# Side-chain requirements of a minibinder against a DUF4426 protein

The binding site on the DUF4426 domain-containing protein from Xanthomonadaceae posed a problem of mixed chemistry. Its strands presented amides, charges and aromatic rings, while adjoining helices and loops offered nonpolar side chains among acidic groups and exposed backbone. A binder had to cover the nonpolar surface while replacing the hydrogen bonds that polar groups lose when water is displaced.

Target sequence: MPPRLPTTTARRVRLGLALTALLSCVSVSAEKSISAGEYTVHYNALSTLDLSPEVARSYSVSRSANRGLLNIAVRQKSEQGDHAAAAKLSGEAVNEAGQRQALYFREIREADAIYYLSEPPVRPGDTWRFELQVEIENGPTVPLRFSQEFFAPLPGQR

Starting binder, 86 residues: MKELFKEIKEKLEKGGGPHFSLQDLIEFQEELQYFKKKYHKREKELKEKGDEEGEKELDKERKKFLKDFDKGTKELFKAIKEIKKR

The predicted pose of the binder on its target:
């Protein structure tokens, strides 16, 4: 029977051992990307409250336990590495009750990166399914579907 | 968490050119999301068992995590801003 308090500590130790064994095991979460030919679409969804105040302010994101952040970035592989690719984003978020909300994206260009951000309303404890179309400029249109569970804040979380 | 922070920081410093600075920040912020999932699950289990000592230890882990997370986030954000000036 594992000790009653090993959840965080034991997980970090086990992940550390996995990281030393395999490169593909360095991630602490499931891979958040999908490939379409020479393109890779990276996606993330988290509570806006999980961004530090400094980071949220830098990207003009309003922090709230009731606001999510959806981030989409498209990369295109080349011989010199990869490069940002522009895209047109559209789609909806669907909660467990079947309520649908249209997603609106704003573009952020930063050095050699292009990000598409959406800040839909969410509720702690809910799971949202995102159903997106990523229309890559001069490239394919990539359907993208994934789910994200949103958790309540930690006691003492800034 | 320290391993992810170190990996991201090293990638950013070695690259010097094109990079995923917001993407790297978000990946680090997702450590908080992951910890929240584990914390709430464990807290519920401990409360159902009436394990008060376990709850105290979990509370210590939460405080340590938040301290380390805030420090790591500040260091990563500072490093990204310094690289952009180069």
């Amino acid at each position: 029977m594992p000790p009653r308090l090993p959840t965080t500590t034991a997980r970090r130790v086990r992940l550390g051992l996995a990281l030393t064994a395999l490169l593909s095991c360095v991630s602490v979460s499931a891979e958040k990307s999908i490939s379409a030919g020479e393109y890779t679409v990276h996606y993330n969804a988290l509570s806006t409250l999980d961004l530090s105040p400094e980071v949220a302010r830098s990207y003009s994101v309003s922090r709230s336990a009731n606001r999510g952040l959806l981030n989409i970035a498209v990369r295109q592989k080349s011989e010199q590495g990869d490069h940002a690719a522009a895209a047109k984003l559209s789609g909806e978020a669907v909660n467990e009750a079947g309520q649908r909300q249209a997603l609106y994206f704003r573009e952020i260009r930063e050095a050699d990166a292009i990000y598409y951000l959406s800040e839909p309303p969410v509720r702690p404890g809910d799971t949202w399914r995102f159903e997106l179309q990523v229309e890559i400029e001069n490239g394919p249109t990539v359907p993208l579907r994934f789910s994200q569970e949103f958790f309540a804040p930690l006691p003492g979380q800034r | 968490m320290k391993e992810l922070f170190k990996e991201i920081k090293e990638k950013l410093e070695k690259g010097g050119g094109p990079h995923f600075s917001l993407q790297d920040l978000i990946e680090f912020q997702e450590e908080l999301q992951y910890f929240k999932k584990k914390y709430h699950k464990r807290e519920k289990e401990l409360k159902e068992k009436g394990d008060e000592e376990g709850e105290k230890e979990l509370d210590k882990e939460r405080k340590k995590f938040l301290k380390d997370f805030d420090k790591g986030t500040k260091e990563l954000f500072k490093a990204i801003k310094e690289i952009k000036k180069r």

All structures and binding outcomes described here were predicted by computer, and none was measured. In each round, mutations were made in the best binder so far, called the template, which was replaced only when a variant surpassed it.

## 1. Positions 20, 38 and 49

Mutating F to R at position 20, K to D at position 38 and K to E at position 49 left predicted binding unchanged. In the binder's second helix, F20 had rested against target H42 and R75, whereas R20 only grazed target Y115, suggesting that the ring was dispensable. Neither charge reversal involved a lasting target contact.

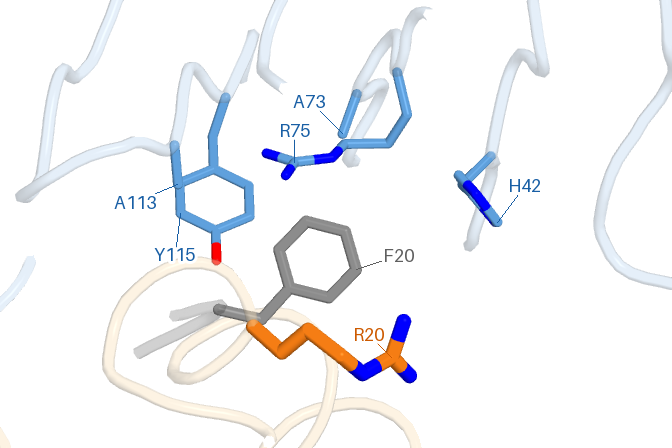
F to R at position 20, with the old side chain gray, the new one orange and target residues, including H42, R75 and Y115, blue. Dashes in these pictures mark polar contacts in a single prediction; the text counts only contacts that most of the models share.

## 2. Positions 35, 38, 40 and 61

With F to W at position 35, K to S at position 38, H to Y at position 40 and E to D at position 61, predicted affinity stayed about level. Binder W35 still lay against target L154. Y40 extended the histidine's contact with target A152 to F151, L154 and the P153 backbone, without net benefit to the variant. Positions 38 and 61 remained off the interface.

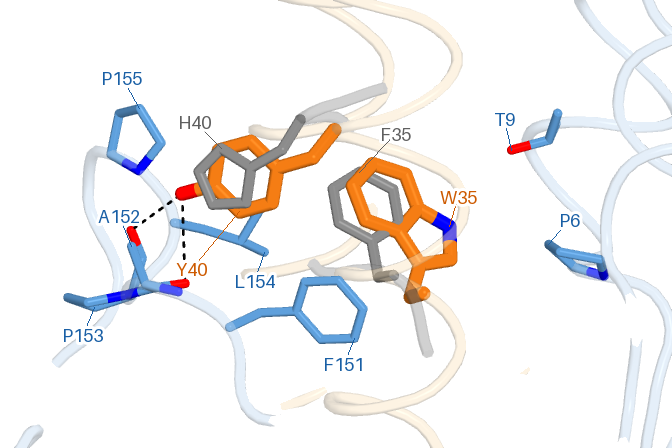
H to Y at position 40 and F to W at position 35, beside target F151 to P155.

## 3. Positions 26 and 35

The mutations I to L at position 26 and F to Y at position 35 reduced predicted binding. L26 kept the isoleucine's contacts with target N44 and N71, but Y35 lost hold of target L154. The binder shifted, and its L32 and Y39 also lost contacts with that loop. Looser packing there may explain the decline, although neither mutation was tested alone.

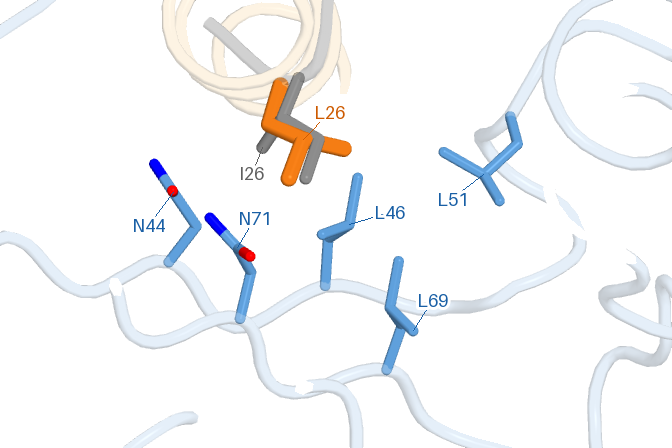
I to L at position 26, near target N44, L69 and N71.

## 4. Positions 16, 19, 20 and 40

This round combined G to D at position 16, H to D at position 19, F to M at position 20 and H to F at position 40, and predicted binding was improved. F40 gave up a hydrogen bond to the target A152 backbone but nestled against F151, A152 and L154, a plausible home for a nonpolar ring. M20 touched target R75, D19 approached the similarly charged target D112, and D16 had no stable partner. Since tyrosine had packed similarly in round 2, F40 could not take sole credit. This variant became the template.

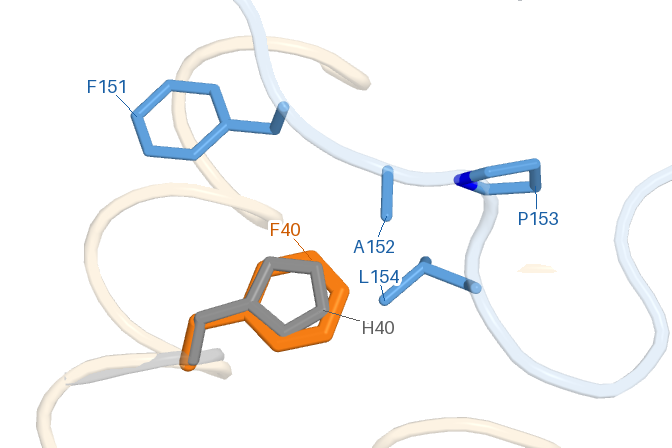
H to F at position 40, beside target F151, A152 and L154, with the old binder superimposed on the new pose.

## 5. Positions 27 and 34

Changing E to K at position 27 and Y to F at position 34 made little difference to predicted binding. Both sites appeared peripheral: residue 27 merely brushed the target with either charge, and F34 traded the tyrosine's contact with target S29 for a glancing one with K32.

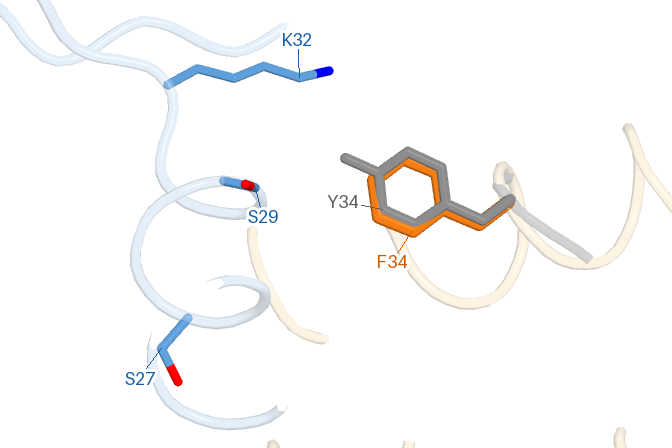
Y to F at position 34, near target S27, S29 and K32.

## 6. Positions 36 and 51

After mutation of K to S at position 36 and D to E at position 51, predicted binding was unchanged. Binder K36 had formed a salt bridge with target D50 and hydrogen bonds with Q157 and the A152 backbone. Serine lost these but still touched target F151 and L154, so the bridge seemed inessential. Binder residue 51 lay in a loop outside the interface.

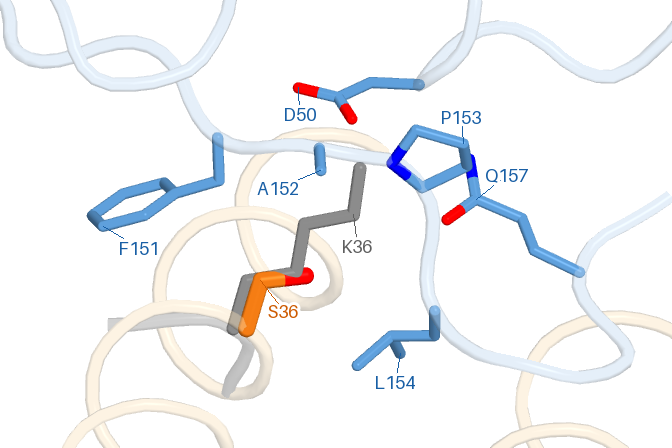
K to S at position 36, among target D50, F151, L154 and Q157.

## 7. Positions 1, 10, 19 and 23

With M to F at position 1, E to K at position 10, D to H at position 19 and Q to Y at position 23, predicted affinity decreased. Binder Q23 had hydrogen-bonded to target N44 and N71; tyrosine instead lay against H42 and N44 and bonded to the K32 backbone. H19 removed a like-charge pairing with target D112, and positions 1 and 10 made no lasting contact. These contacts did not clearly explain the loss.

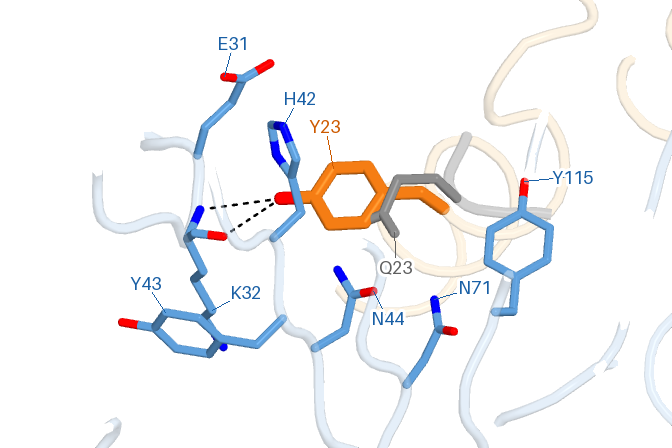
Q to Y at position 23, near target K32, H42, N44 and N71.

## 8. Positions 22 and 39

Mutating L to P at position 22 and Y to F at position 39 reduced predicted binding. P22 still touched target Y59 and Y115, but the binder moved and its residues 21 and 22 both lost backbone hydrogen bonds to Y115. Proline lacks an amide hydrogen and constrains the backbone, which probably disturbed this arrangement. F39 also lost the tyrosine's contact with target P155.

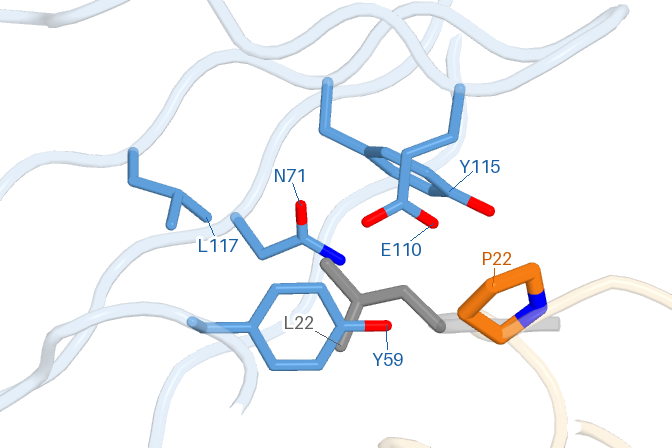
L to P at position 22, beside target Y59, Y115 and L117.

## 9. Positions 23 and 32

The pair Q to M at position 23 and L to I at position 32 left predicted affinity about the same. M23 exchanged hydrogen bonds with target N44 and N71 for packing against H42, while I32 kept target D50 and Q157 and added L154. The extra packing may have offset the lost polar contacts.

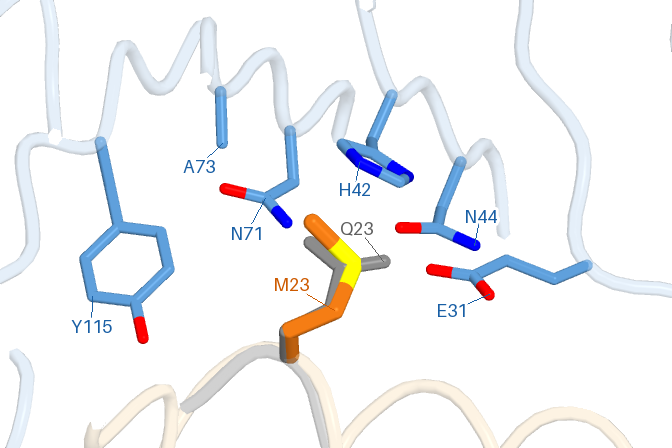
Q to M at position 23, near target H42, N44 and N71.

## 10. Positions 20, 36 and 42

When M to V at position 20, K to D at position 36 and R to A at position 42 were combined, predicted affinity decreased sharply. The binder could not be placed reliably, so its new contacts were unknown. M20 had touched target R75, while binder R42 had no regular partner. Because serine had been tolerated at position 36, repulsion between D36 and target D50 seemed likelier than simple loss of the salt bridge as a cause.

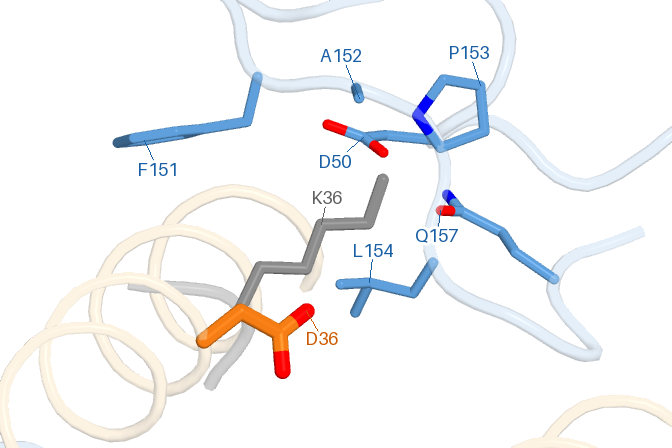
K to D at position 36, with target D50, F151 and Q157.

## 11. Positions 29, 30, 35 and 51

The mutations Q to E at position 29, E to A at position 30, F to M at position 35 and D to S at position 51 greatly reduced predicted binding. No dependable complex emerged. In the template, Q29 had bonded to the target S52 backbone, E30 had engaged target K32 and N44, and F35 had covered target L154. Disturbing three interface sites together may have been too much, but their shares could not be separated.

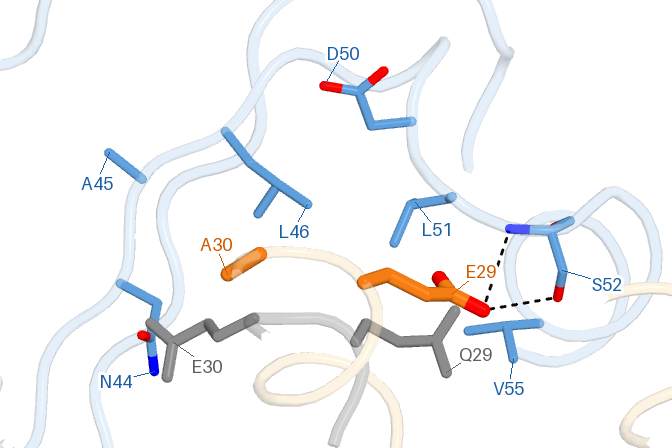
Q to E at position 29 and E to A at position 30, with target N44, L51 and S52.

## 12. Positions 19, 36, 49 and 62

This round introduced D to M at position 19, K to L at position 36, K to Y at position 49 and R to T at position 62, and predicted binding was severely reduced. The binding geometry became uncertain. Binder K36 and R62, the latter in the third helix, had hydrogen-bonded to the target backbone at A152 and P155, respectively. Replacing both long, basic side chains may have released that loop.

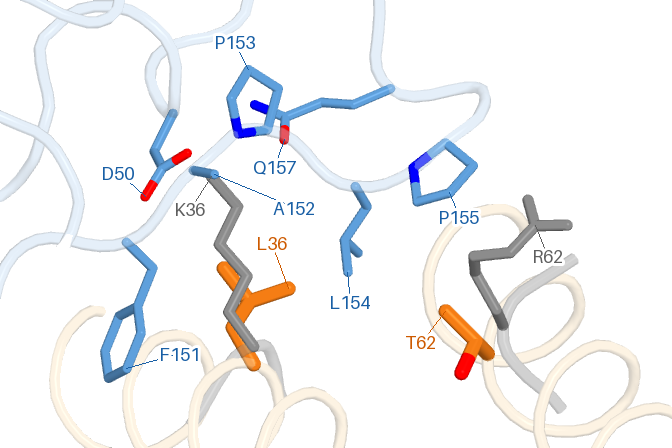
K to L at position 36 and R to T at position 62, near target D50, A152 and P155, with the variant superimposed on the template's pose.

## 13. Positions 4, 24 and 26

With L to K at position 4, D to Y at position 24 and I to L at position 26, predicted affinity increased. L26 retained target N44 and N71 and also reached the nonpolar L69. K4 only skimmed the target and Y24 made no lasting contact, while binder D16 newly met target D82. Leucine had accompanied a decline in round 3, without reaching L69, so any benefit apparently depended on context. All three mutations entered the template.

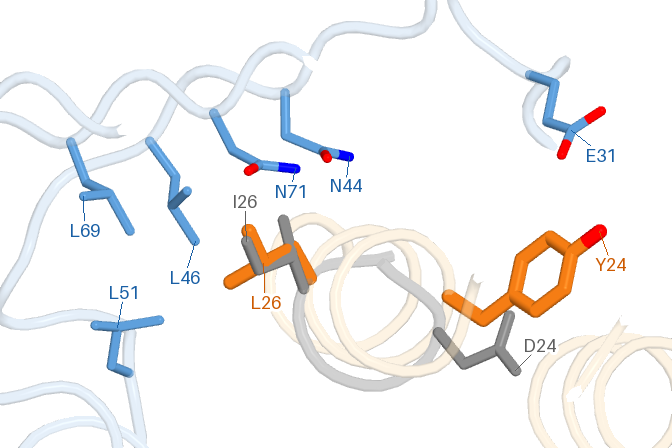
I to L at position 26 and D to Y at position 24, with target N44, L69 and N71.

## 14. Positions 24, 35 and 53

Changing Y to A at position 24, F to A at position 35 and E to K at position 53 reduced predicted binding. A35 lost the ring's contact with target L154 and scarcely reached target L23. This lost packing was the most direct explanation, since positions 24 and 53 had no steady partners, although indirect effects remained possible.

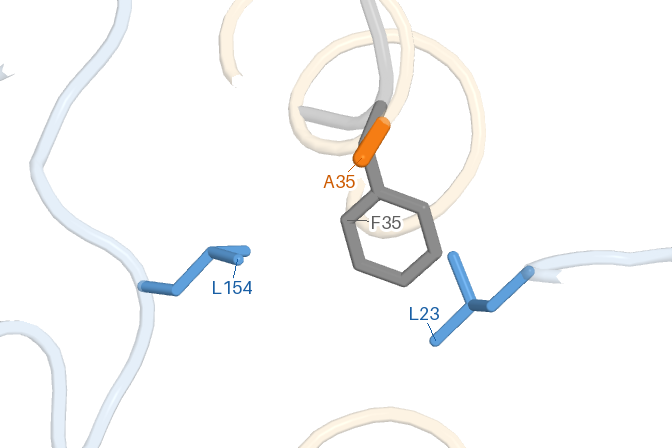
F to A at position 35, with target L23 and L154.

## 15. Positions 5, 16 and 34

Following F to L at position 5, D to P at position 16 and Y to K at position 34, predicted binding was unchanged. In the binder's loop, P16 stayed against target D82, shedding both a hydrogen bond and a like-charge pairing, effects that may have cancelled. Position 34 lost only marginal contacts, and position 5 had none to lose.

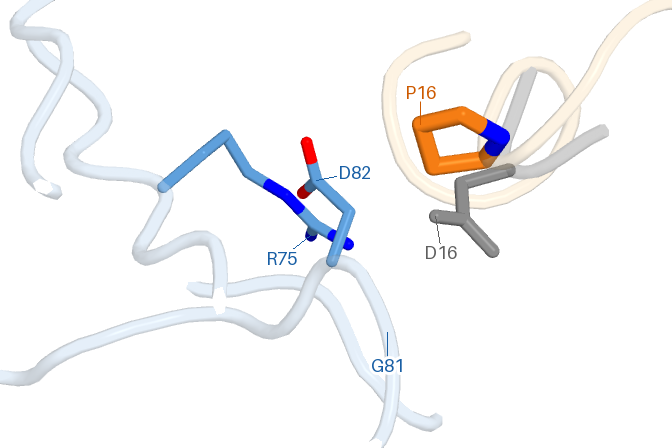
D to P at position 16, near target R75, G81 and D82.

## 16. Positions 23 and 77

Together, Q to Y at position 23 and F to I at position 77 improved predicted binding. Y23 spread across target strand residues H42, Y43 and N44 and hydrogen-bonded to the K32 backbone, a setting suited to a ring with a polar tip. I77 kept target E54 and V55 but lost S58. Tyrosine had featured in the decline of round 7, so its neighbours or accompanying mutations probably mattered. Both mutations were carried forward.

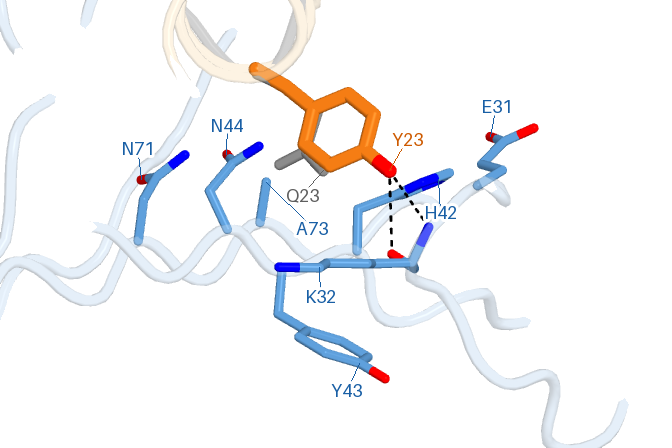
Q to Y at position 23, beside target K32, H42, Y43 and N44.

## 17. Positions 4, 29 and 35

Mutating K to H at position 4, Q to M at position 29 and F to Y at position 35 left predicted affinity essentially level, and the template was retained. M29 lost the hydrogen bond to target S52 but touched V55 as well as L51, perhaps an even trade. Y35 held target L154, unlike in round 3, and H4 had no stable contact.

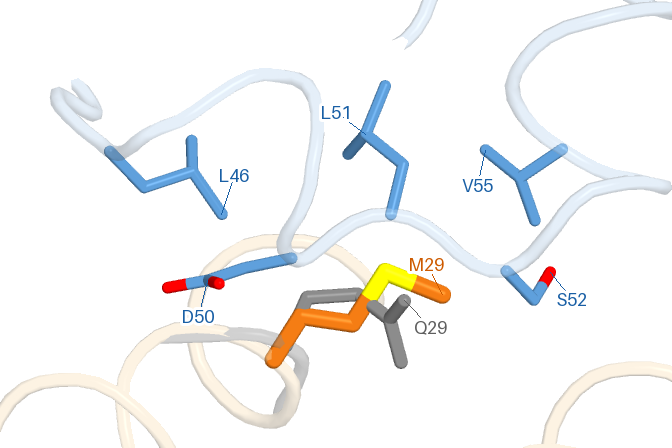
Q to M at position 29, near target L51, S52 and V55.

## The final design and the preferences of the site

The best design came from round 16 and carried the mutations of rounds 4, 13 and 16. Its predicted binding was greatly improved over the start, and its interface was modelled with confidence.

Final sequence: MKEKFKEIKEKLEKGDGPDMSLYYLLEFQEELQYFKKKYFKREKELKEKGDEEGEKELDKERKKFLKDFDKGTKELIKAIKEIKKR

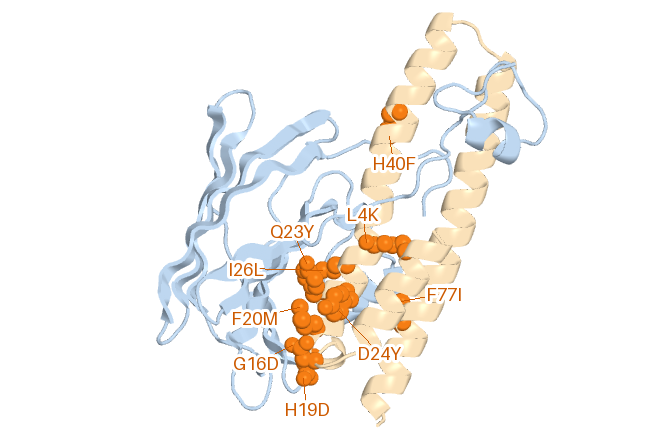
The final complex, with the target pale blue, the binder pale orange and side chains that differ from the start as orange spheres.

The binder's second helix carried most of the interface. Near its start, the predictions favored S21 and L22, whose backbone bonded to target Y115, followed by tyrosine at position 23 and leucine at position 26 over the target strands, both apparently dependent on context. In the middle, they favored retaining acidic E30 opposite target K32, while position 29 accepted glutamine or methionine. Against the target loop from F151 to Q157, they favored aromatic rings at binder positions 35, 39 and 40, supported by the long, basic K36 and R62, although serine was tolerated at position 36.

The predictions disfavored variants with proline at position 22, alanine at position 35 or aspartate at position 36, as well as those replacing K36 and R62 together or Q29, E30 and F35 together. Because every round combined mutations, each of these preferences remained an inference.